User: A phenylalanine on a strand, between a leucine and a threonine, marks this site on a MazF family transcriptional regulator from Gammaproteobacteria.

The target is: MGALTTGQVVVLPFPFSDLTQNKSRPALLLANAERGDWVACQITSRAYTDIRAIEINNDNFIDGSLHCVSYARVGKLFTAHESLFSGIVGKLGEEKLNEIKSAVISLLQNTNDTSL

The starting minibinder is: NIVDALFASYTAFYEKYYGSINKKEMKKIFKRLFKKYLSSSEIKKGELSADEVLNQFKKMHKEFTEEIIKLLKKQ

The two are predicted to dock like this:
């Protein structure tokens, strides 16, 4: 695997989705978390009722692409070690990446309700 | 609930790496560290840039992993 940077879209197996299958799914790299770990968010082709999903289309890539319009699910943040990554499919441009990062901040700013 | 959803998403890979983990204890650790790093007044007031907020997530990840390793040693 070549050098990884924020804004890249990688593919890795996702164990927590409603499926027990070893399906590989894309994820957007948001931050290097040391020792090969990365903070990332899930990318899906299905936004359904996720009001926090941020649309990604092919024009948003400066390198590579996904096959269809996709969605960064900023409510689905996780960390994963880079050894799980089976490939890099592309990299988002700075404008879309910053839009997604700003949505993560907004999510965190809205967690001050009684559930905390 | 946003924090519960983040817990589920954030911790999805820990069982793959470490095997069976007491989810009640893992959630207690997660909520404490989330409050410490990601529910701060600086974040609420918009005083941190996006990269600074993500750096807080990185710090939380490091400490969370250390706490999970301690939890597993007690088993």

How do they meet?

Expert: Binder helix 1 lies along that phenylalanine, target F78, and its neighbours. Helices 2 and 3 meet the target helix around L108, while helix 4 reaches from target I105 to D37. All structures and binding effects here, however plausible, are computed rather than measured.

User: The first variant carries the binder substitutions A12->L, I21->V and K62->R. A12 rests on target F16, I21 has no steady contact, and K62 grazes target E34. Does predicted binding go down?

Expert: No, it goes up. Binder L12 packs against target P15, R62 forms a salt bridge with target E34, and Y18 gains a hydrogen bond to target D37. Added nonpolar surface and charge pairing may both help, though no substitution is isolated. This variant becomes the template, the design that further substitutions build on and are compared with.

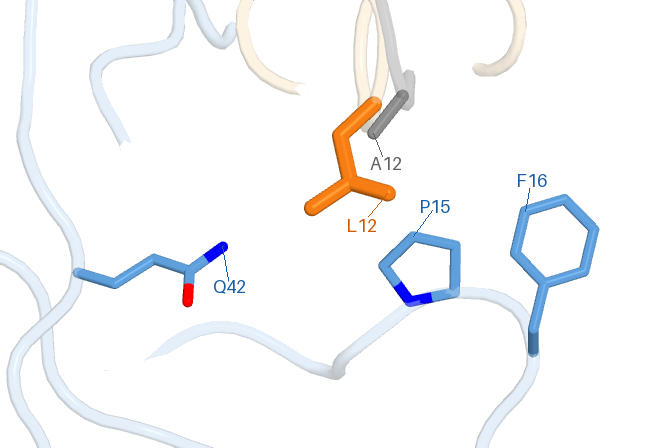
A12->L is shown with the old side chain gray, the new one orange, and target P15, F16 and Q42 blue. The close-ups each come from a single predicted structure, whose polar contacts are dashed; some don't hold up in repeat predictions, and the text doesn't count them.

User: Binder F13 nestles among target L12, F14, P15, F78, A80 and L84. Which way does F13->W move binding?

Expert: Downward, in the prediction. Tryptophan keeps most of those contacts but loses target A80, suggesting that the larger ring fits this hydrophobic pocket less well.

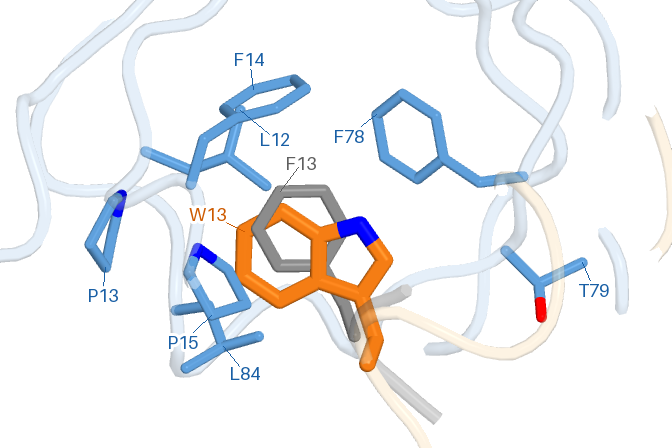
F13->W is shown among target L12, F14, P15, F78 and L84.

User: Binder I2 lies against target L107 and T111. Does I2->E improve, impair or maintain binding?

Expert: It is predicted to improve it greatly, and E2 joins the template. The glutamate only brushes target R52, N110 and T111, while binder K44 gains a hydrogen bond to the backbone of target L108. A negative charge may suit both the nearby arginine and the start of helix 1, but such light contacts hardly explain the size of the gain.

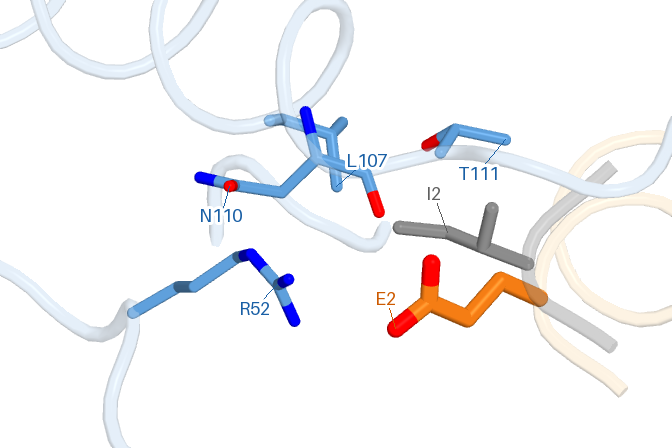
I2->E is shown with target R52, L107, N110 and T111.

User: Binder Y10 makes backbone-to-backbone hydrogen bonds with target L77 and T79 and leans on T79. Which is expected to bind more tightly, Y10->F or the template?

Expert: The template, by a wide margin. F10 loses the backbone bond to target T79, and binder Y17 and Y18 lose their hydrogen bonds to target H81 and D37. Since only a hydroxyl is removed, the effect is probably indirect, through the seating of helix 1.

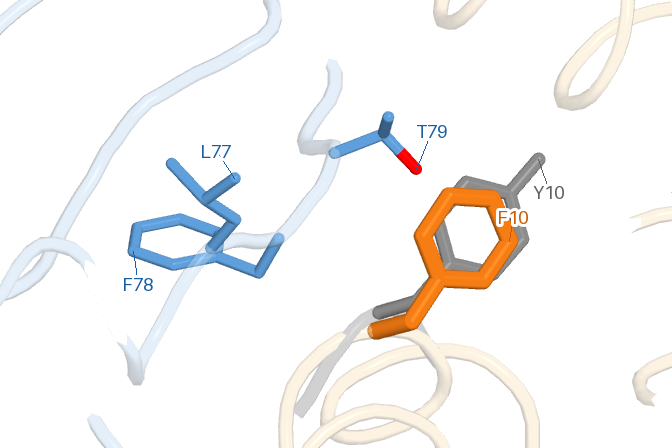
Y10->F is shown beside target L77, F78 and T79.

User: Binder Y17 touches target H81 and hydrogen-bonds to it. Does Y17->R tighten or loosen the modelled complex?

Expert: It loosens it. Arginine still touches H81 and adds a salt bridge to target D37, but binder Y18 stops packing there. The new charge pair apparently does not repay what the two tyrosines give up.

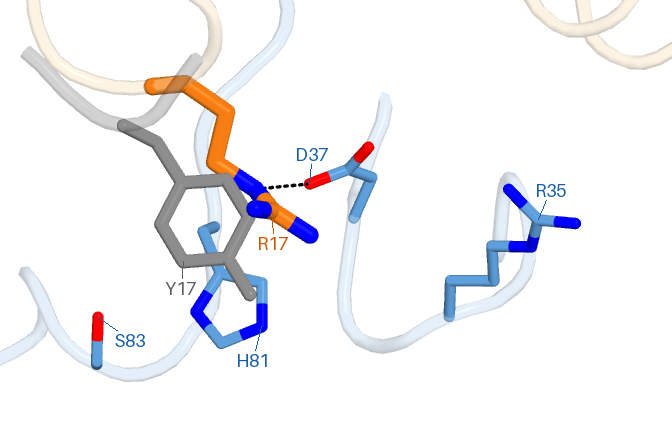
Y17->R is shown with target R35, D37, H81 and S83.

User: Binder Y18 sits against target D37 and hydrogen-bonds to it. Does predicted binding fall after Y18->D?

Expert: Yes, sharply. Aspartate finds no lasting contact, and helix 1 loses interactions with target T79, H81 and L84. It is probably too short to replace tyrosine, and its charge may repel target D37.

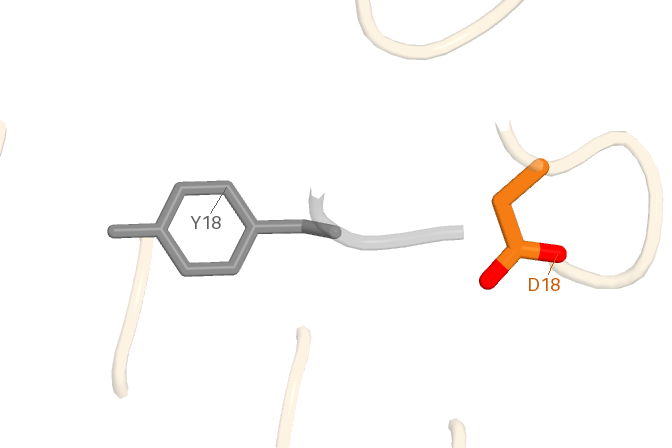
Y18->D is shown with the old binder laid onto the new pose and no target residue close enough to draw.

User: Binder F34, in helix 2, covers target L108 and T111. In which direction does F34->M shift binding?

Expert: Neither; predicted binding is about level, and the template keeps F34. Methionine only skims target L108, T111 and N112, but binder F57 now reaches L108 and V3 reaches T111, so gains may offset losses.

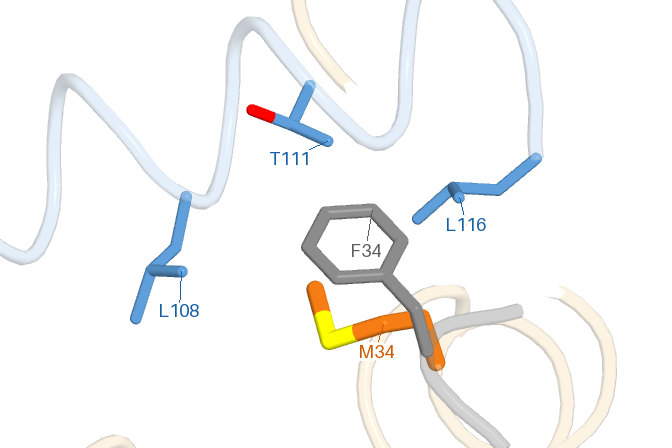
F34->M is shown with target L108, T111 and L116.

User: Take Y10->F, Y17->R and I68->L together. The tyrosines engage target L77, T79 and H81, while I68 has no regular partner. Is binding improved, impaired or maintained?

Expert: It is predicted to be impaired. F10 loses its backbone bond to target T79, and R17 pairs with target D37 as binder Y18 lets go. The drop is milder than with Y10->F alone, perhaps because binder Y14 gains a hydrogen bond to T79.

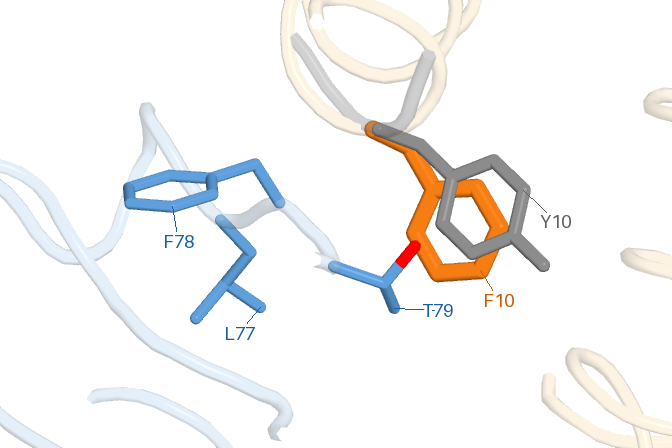
This variant's Y10->F is shown with target L77, F78 and T79.

User: Now Y10->F, at the contact with target L77 and T79, comes with E66->D and I68->L, at helix 4 positions lacking steady contacts. Does this variant or the template bind more tightly?

Expert: The template, by a large predicted margin. D66 gains a salt bridge to target R35, but F10 loses both backbone bonds. Losing that grip on the strand plausibly outweighs the new bridge.

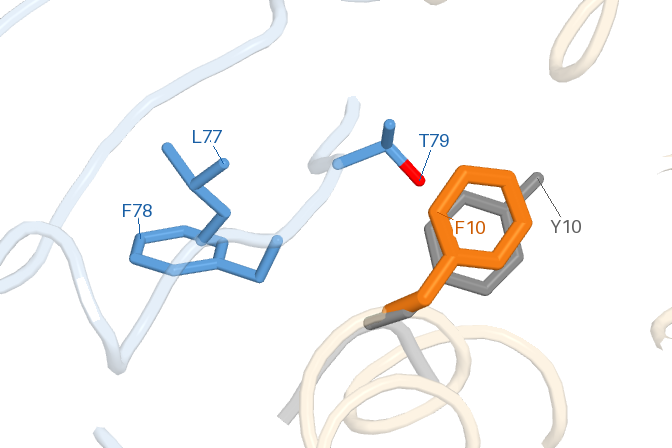
Y10->F is shown against target L77, F78 and T79.

User: Binder Y10 meets target L77 and T79, binder L12 meets target F14 and P15, and Y18 meets target D37. Do Y10->F, L12->N and Y18->K tighten or loosen the modelled complex?

Expert: They loosen it greatly. The binder cannot be placed reliably, so its new contacts are unknown. Y10->F is costly alone, and the share of the other two cannot be separated.

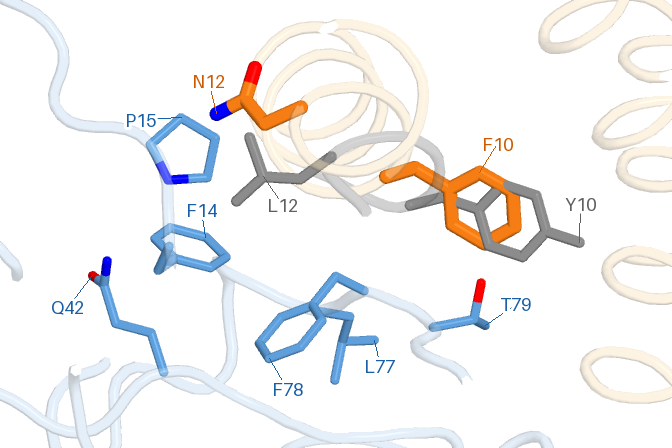
L12->N and Y10->F are shown with target F14, P15, Q42, L77, F78 and T79.

User: In helix 4, A50 touches target K101 and I105, while K58 and R62 form salt bridges with target E34 and D37 respectively. Does predicted binding drop with A50->I, K58->A and R62->E?

Expert: Yes, it drops. I50 adds contact with target S102, but both bridges vanish and E62 sits near the like-charged target E34. Poorer charge matching is a likely cause, although the substitutions are not separated.

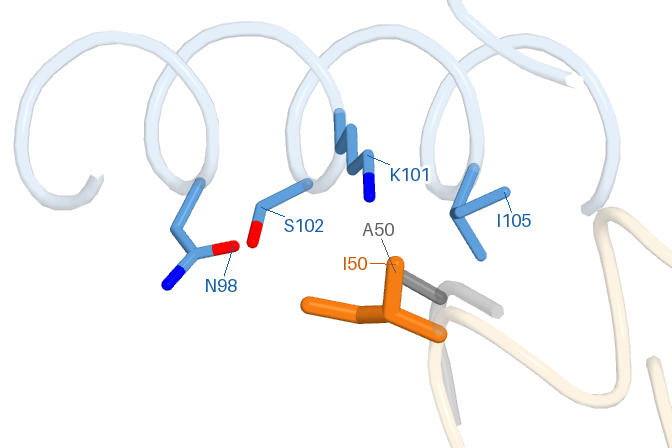
A50->I is shown with target N98, K101, S102 and I105.

User: Binder L48, in a loop, just reaches target I105. Which way does binding go with L48->T?

Expert: Downward, as modelled. Threonine lightly touches target Q109, and binder F34 and L38 come off target L108. The leucine may help position helix 2 from within the binder.

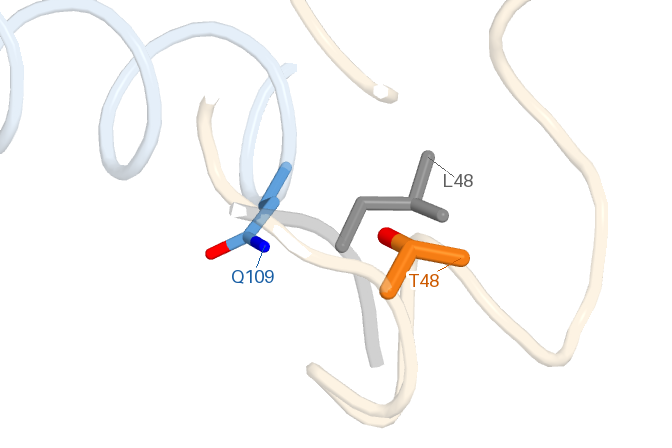
L48->T is shown near target Q109.

User: Its neighbour S49 also grazes target I105. Would S49->Y improve, impair or maintain binding?

Expert: It is expected to impair it. Tyrosine makes no stable target contact, and binder F34 and L38 again leave target L108. Serine often caps the start of a helix, so replacing it may disturb helix 4 and the preceding loop.

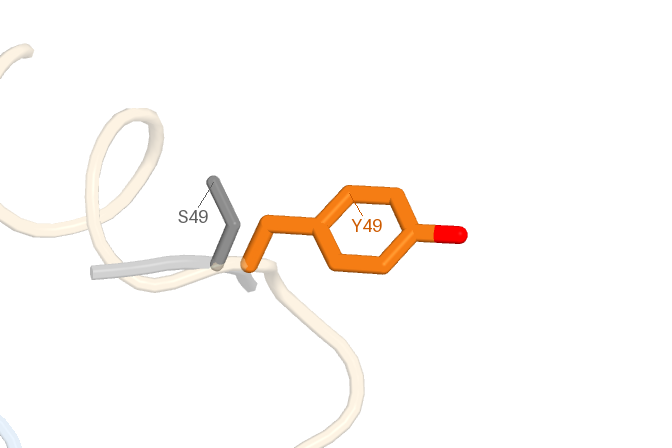
S49->Y is shown with no target residue near enough to draw.

User: Back in the pocket around target F78, the template's F13 also touches target P13. Which binds more tightly, F13->L or the template?

Expert: The template is predicted to bind far more tightly. Leucine keeps every partner except target P13, so the contacts explain little. Taken with the tryptophan variant, this suggests that a phenyl ring has the size and shape the pocket favors.

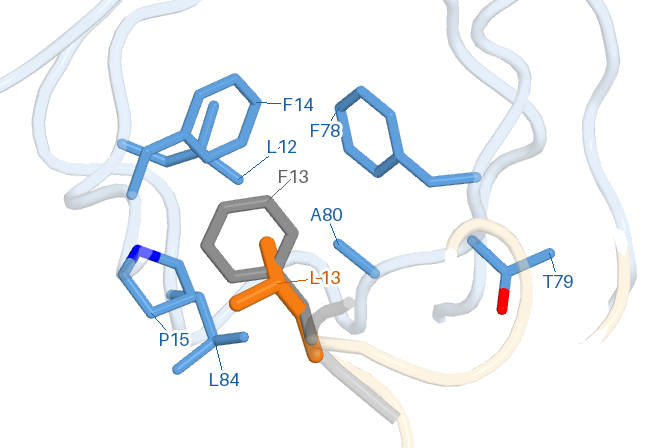
F13->L is shown among target L12, F14, P15, F78, A80 and L84.

User: Binder L6 rests on target L77, Y10 on target L77 and T79, and A50 on target K101 and I105. Do L6->S, Y10->F and A50->E tighten or loosen the computed complex?

Expert: They loosen it severely, leaving no trustworthy arrangement to read contacts from. Serine may remove useful hydrophobic packing, but Y10->F could account for the loss by itself.

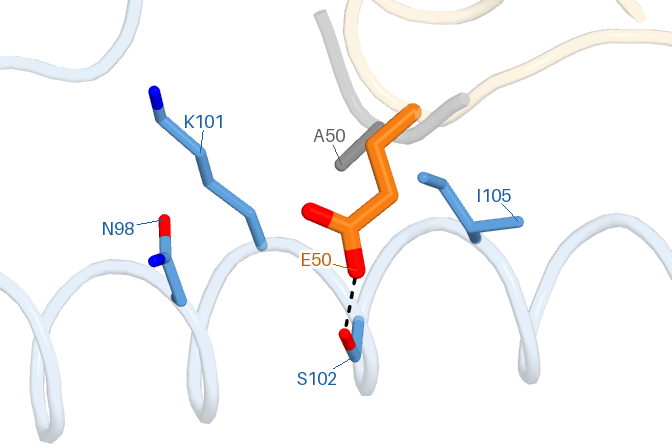
A50->E is shown with target N98, K101, S102 and I105.

User: Binder K31, in helix 2, lies against target L116. Does predicted binding decline after K31->L?

Expert: Yes, it declines. Leucine still touches L116, while binder L6, S9 and K58 lose contacts with target L77, K76 and A33 respectively. The local contact offers no clear explanation.

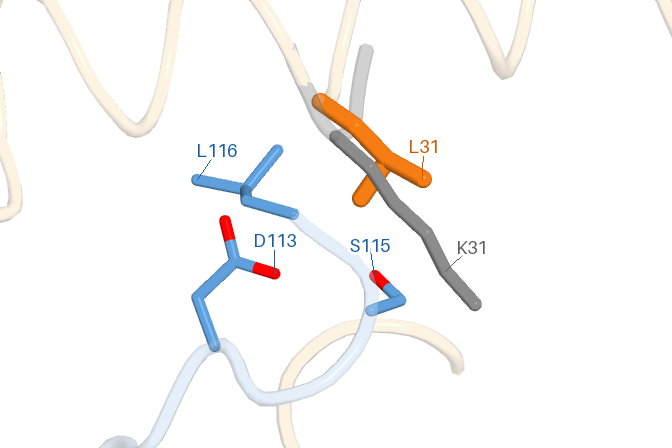
K31->L is shown with target D113, S115 and L116.

User: Binder K16, in helix 1, leans on target L84. In which direction does K16->R take binding?

Expert: Downward, according to the prediction. Arginine keeps that contact and hydrogen-bonds to the backbone of target P13, but binder L6 leaves target L77. The new bond may tug the helix out of its preferred position.

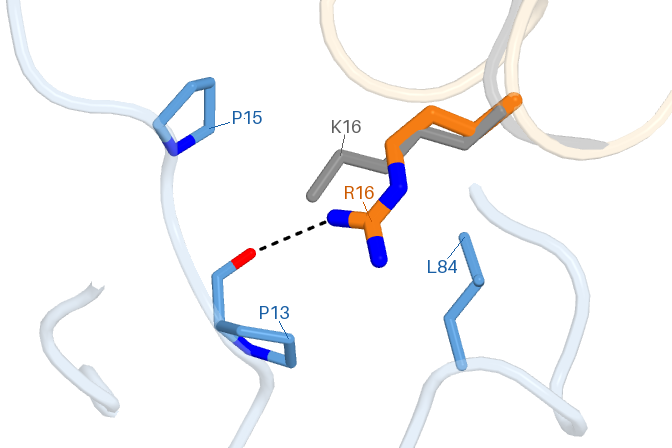
K16->R is shown with target P13, P15 and L84.

User: Binder Y18 bonds to target D37, F34 covers target L108 and T111, and F57 in helix 4 presses on target V39 and L77. Do Y18->F, F34->Y and F57->L improve, impair or maintain binding?

Expert: They are predicted to impair it greatly. F18 loses target D37, Y34 touches target L108 and L116, and L57 scarcely reaches target V39. The missing hydroxyl at 18 and reduced bulk at 57 are both plausible causes, neither isolated.

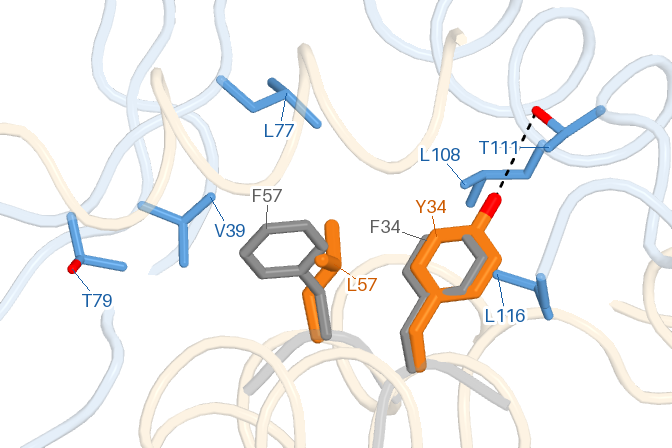
F34->Y and F57->L are shown with target V39, L77, T79, L108, T111 and L116.

User: Which design is best overall?

Expert: The template carrying I2->E, A12->L, I21->V and K62->R. Its interface is modelled with confidence, and its predicted binding is far better than the starting design's.

Its sequence is: NEVDALFASYTLFYEKYYGSVNKKEMKKIFKRLFKKYLSSSEIKKGELSADEVLNQFKKMHREFTEEIIKLLKKQ

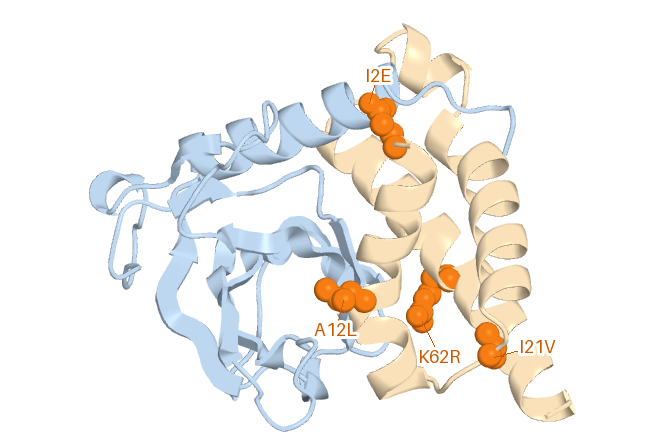
The whole final complex is shown with the target pale blue, the binder pale orange, and side chains that differ from the start as orange spheres.

User: What does this target want from a binder?

Expert: The predictions favor a closely seated helix 1. That means phenylalanine at binder position 13 for the pocket around target F78, and tyrosines at 10, 17 and 18 facing target T79, H81 and D37 respectively. They strongly prefer glutamate to isoleucine at 2, near target R52.

With less certainty, since the evidence comes from combined substitutions, they favor leucines at binder positions 6 and 12, phenylalanine at 57 against target V39 and L77, and positive side chains at 58 and 62 beside target E34 and D37. Binder position 34, by target L108, accepts phenylalanine or methionine.

In the binder, they argue against resizing F13, removing the hydroxyl of Y10, placing aspartate at 18 or arginine at 16 or 17, and making K31->L, L48->T or S49->Y. A new salt bridge or hydrogen bond is not enough by itself: several variants gain one, lose existing contacts, and are predicted to bind less well.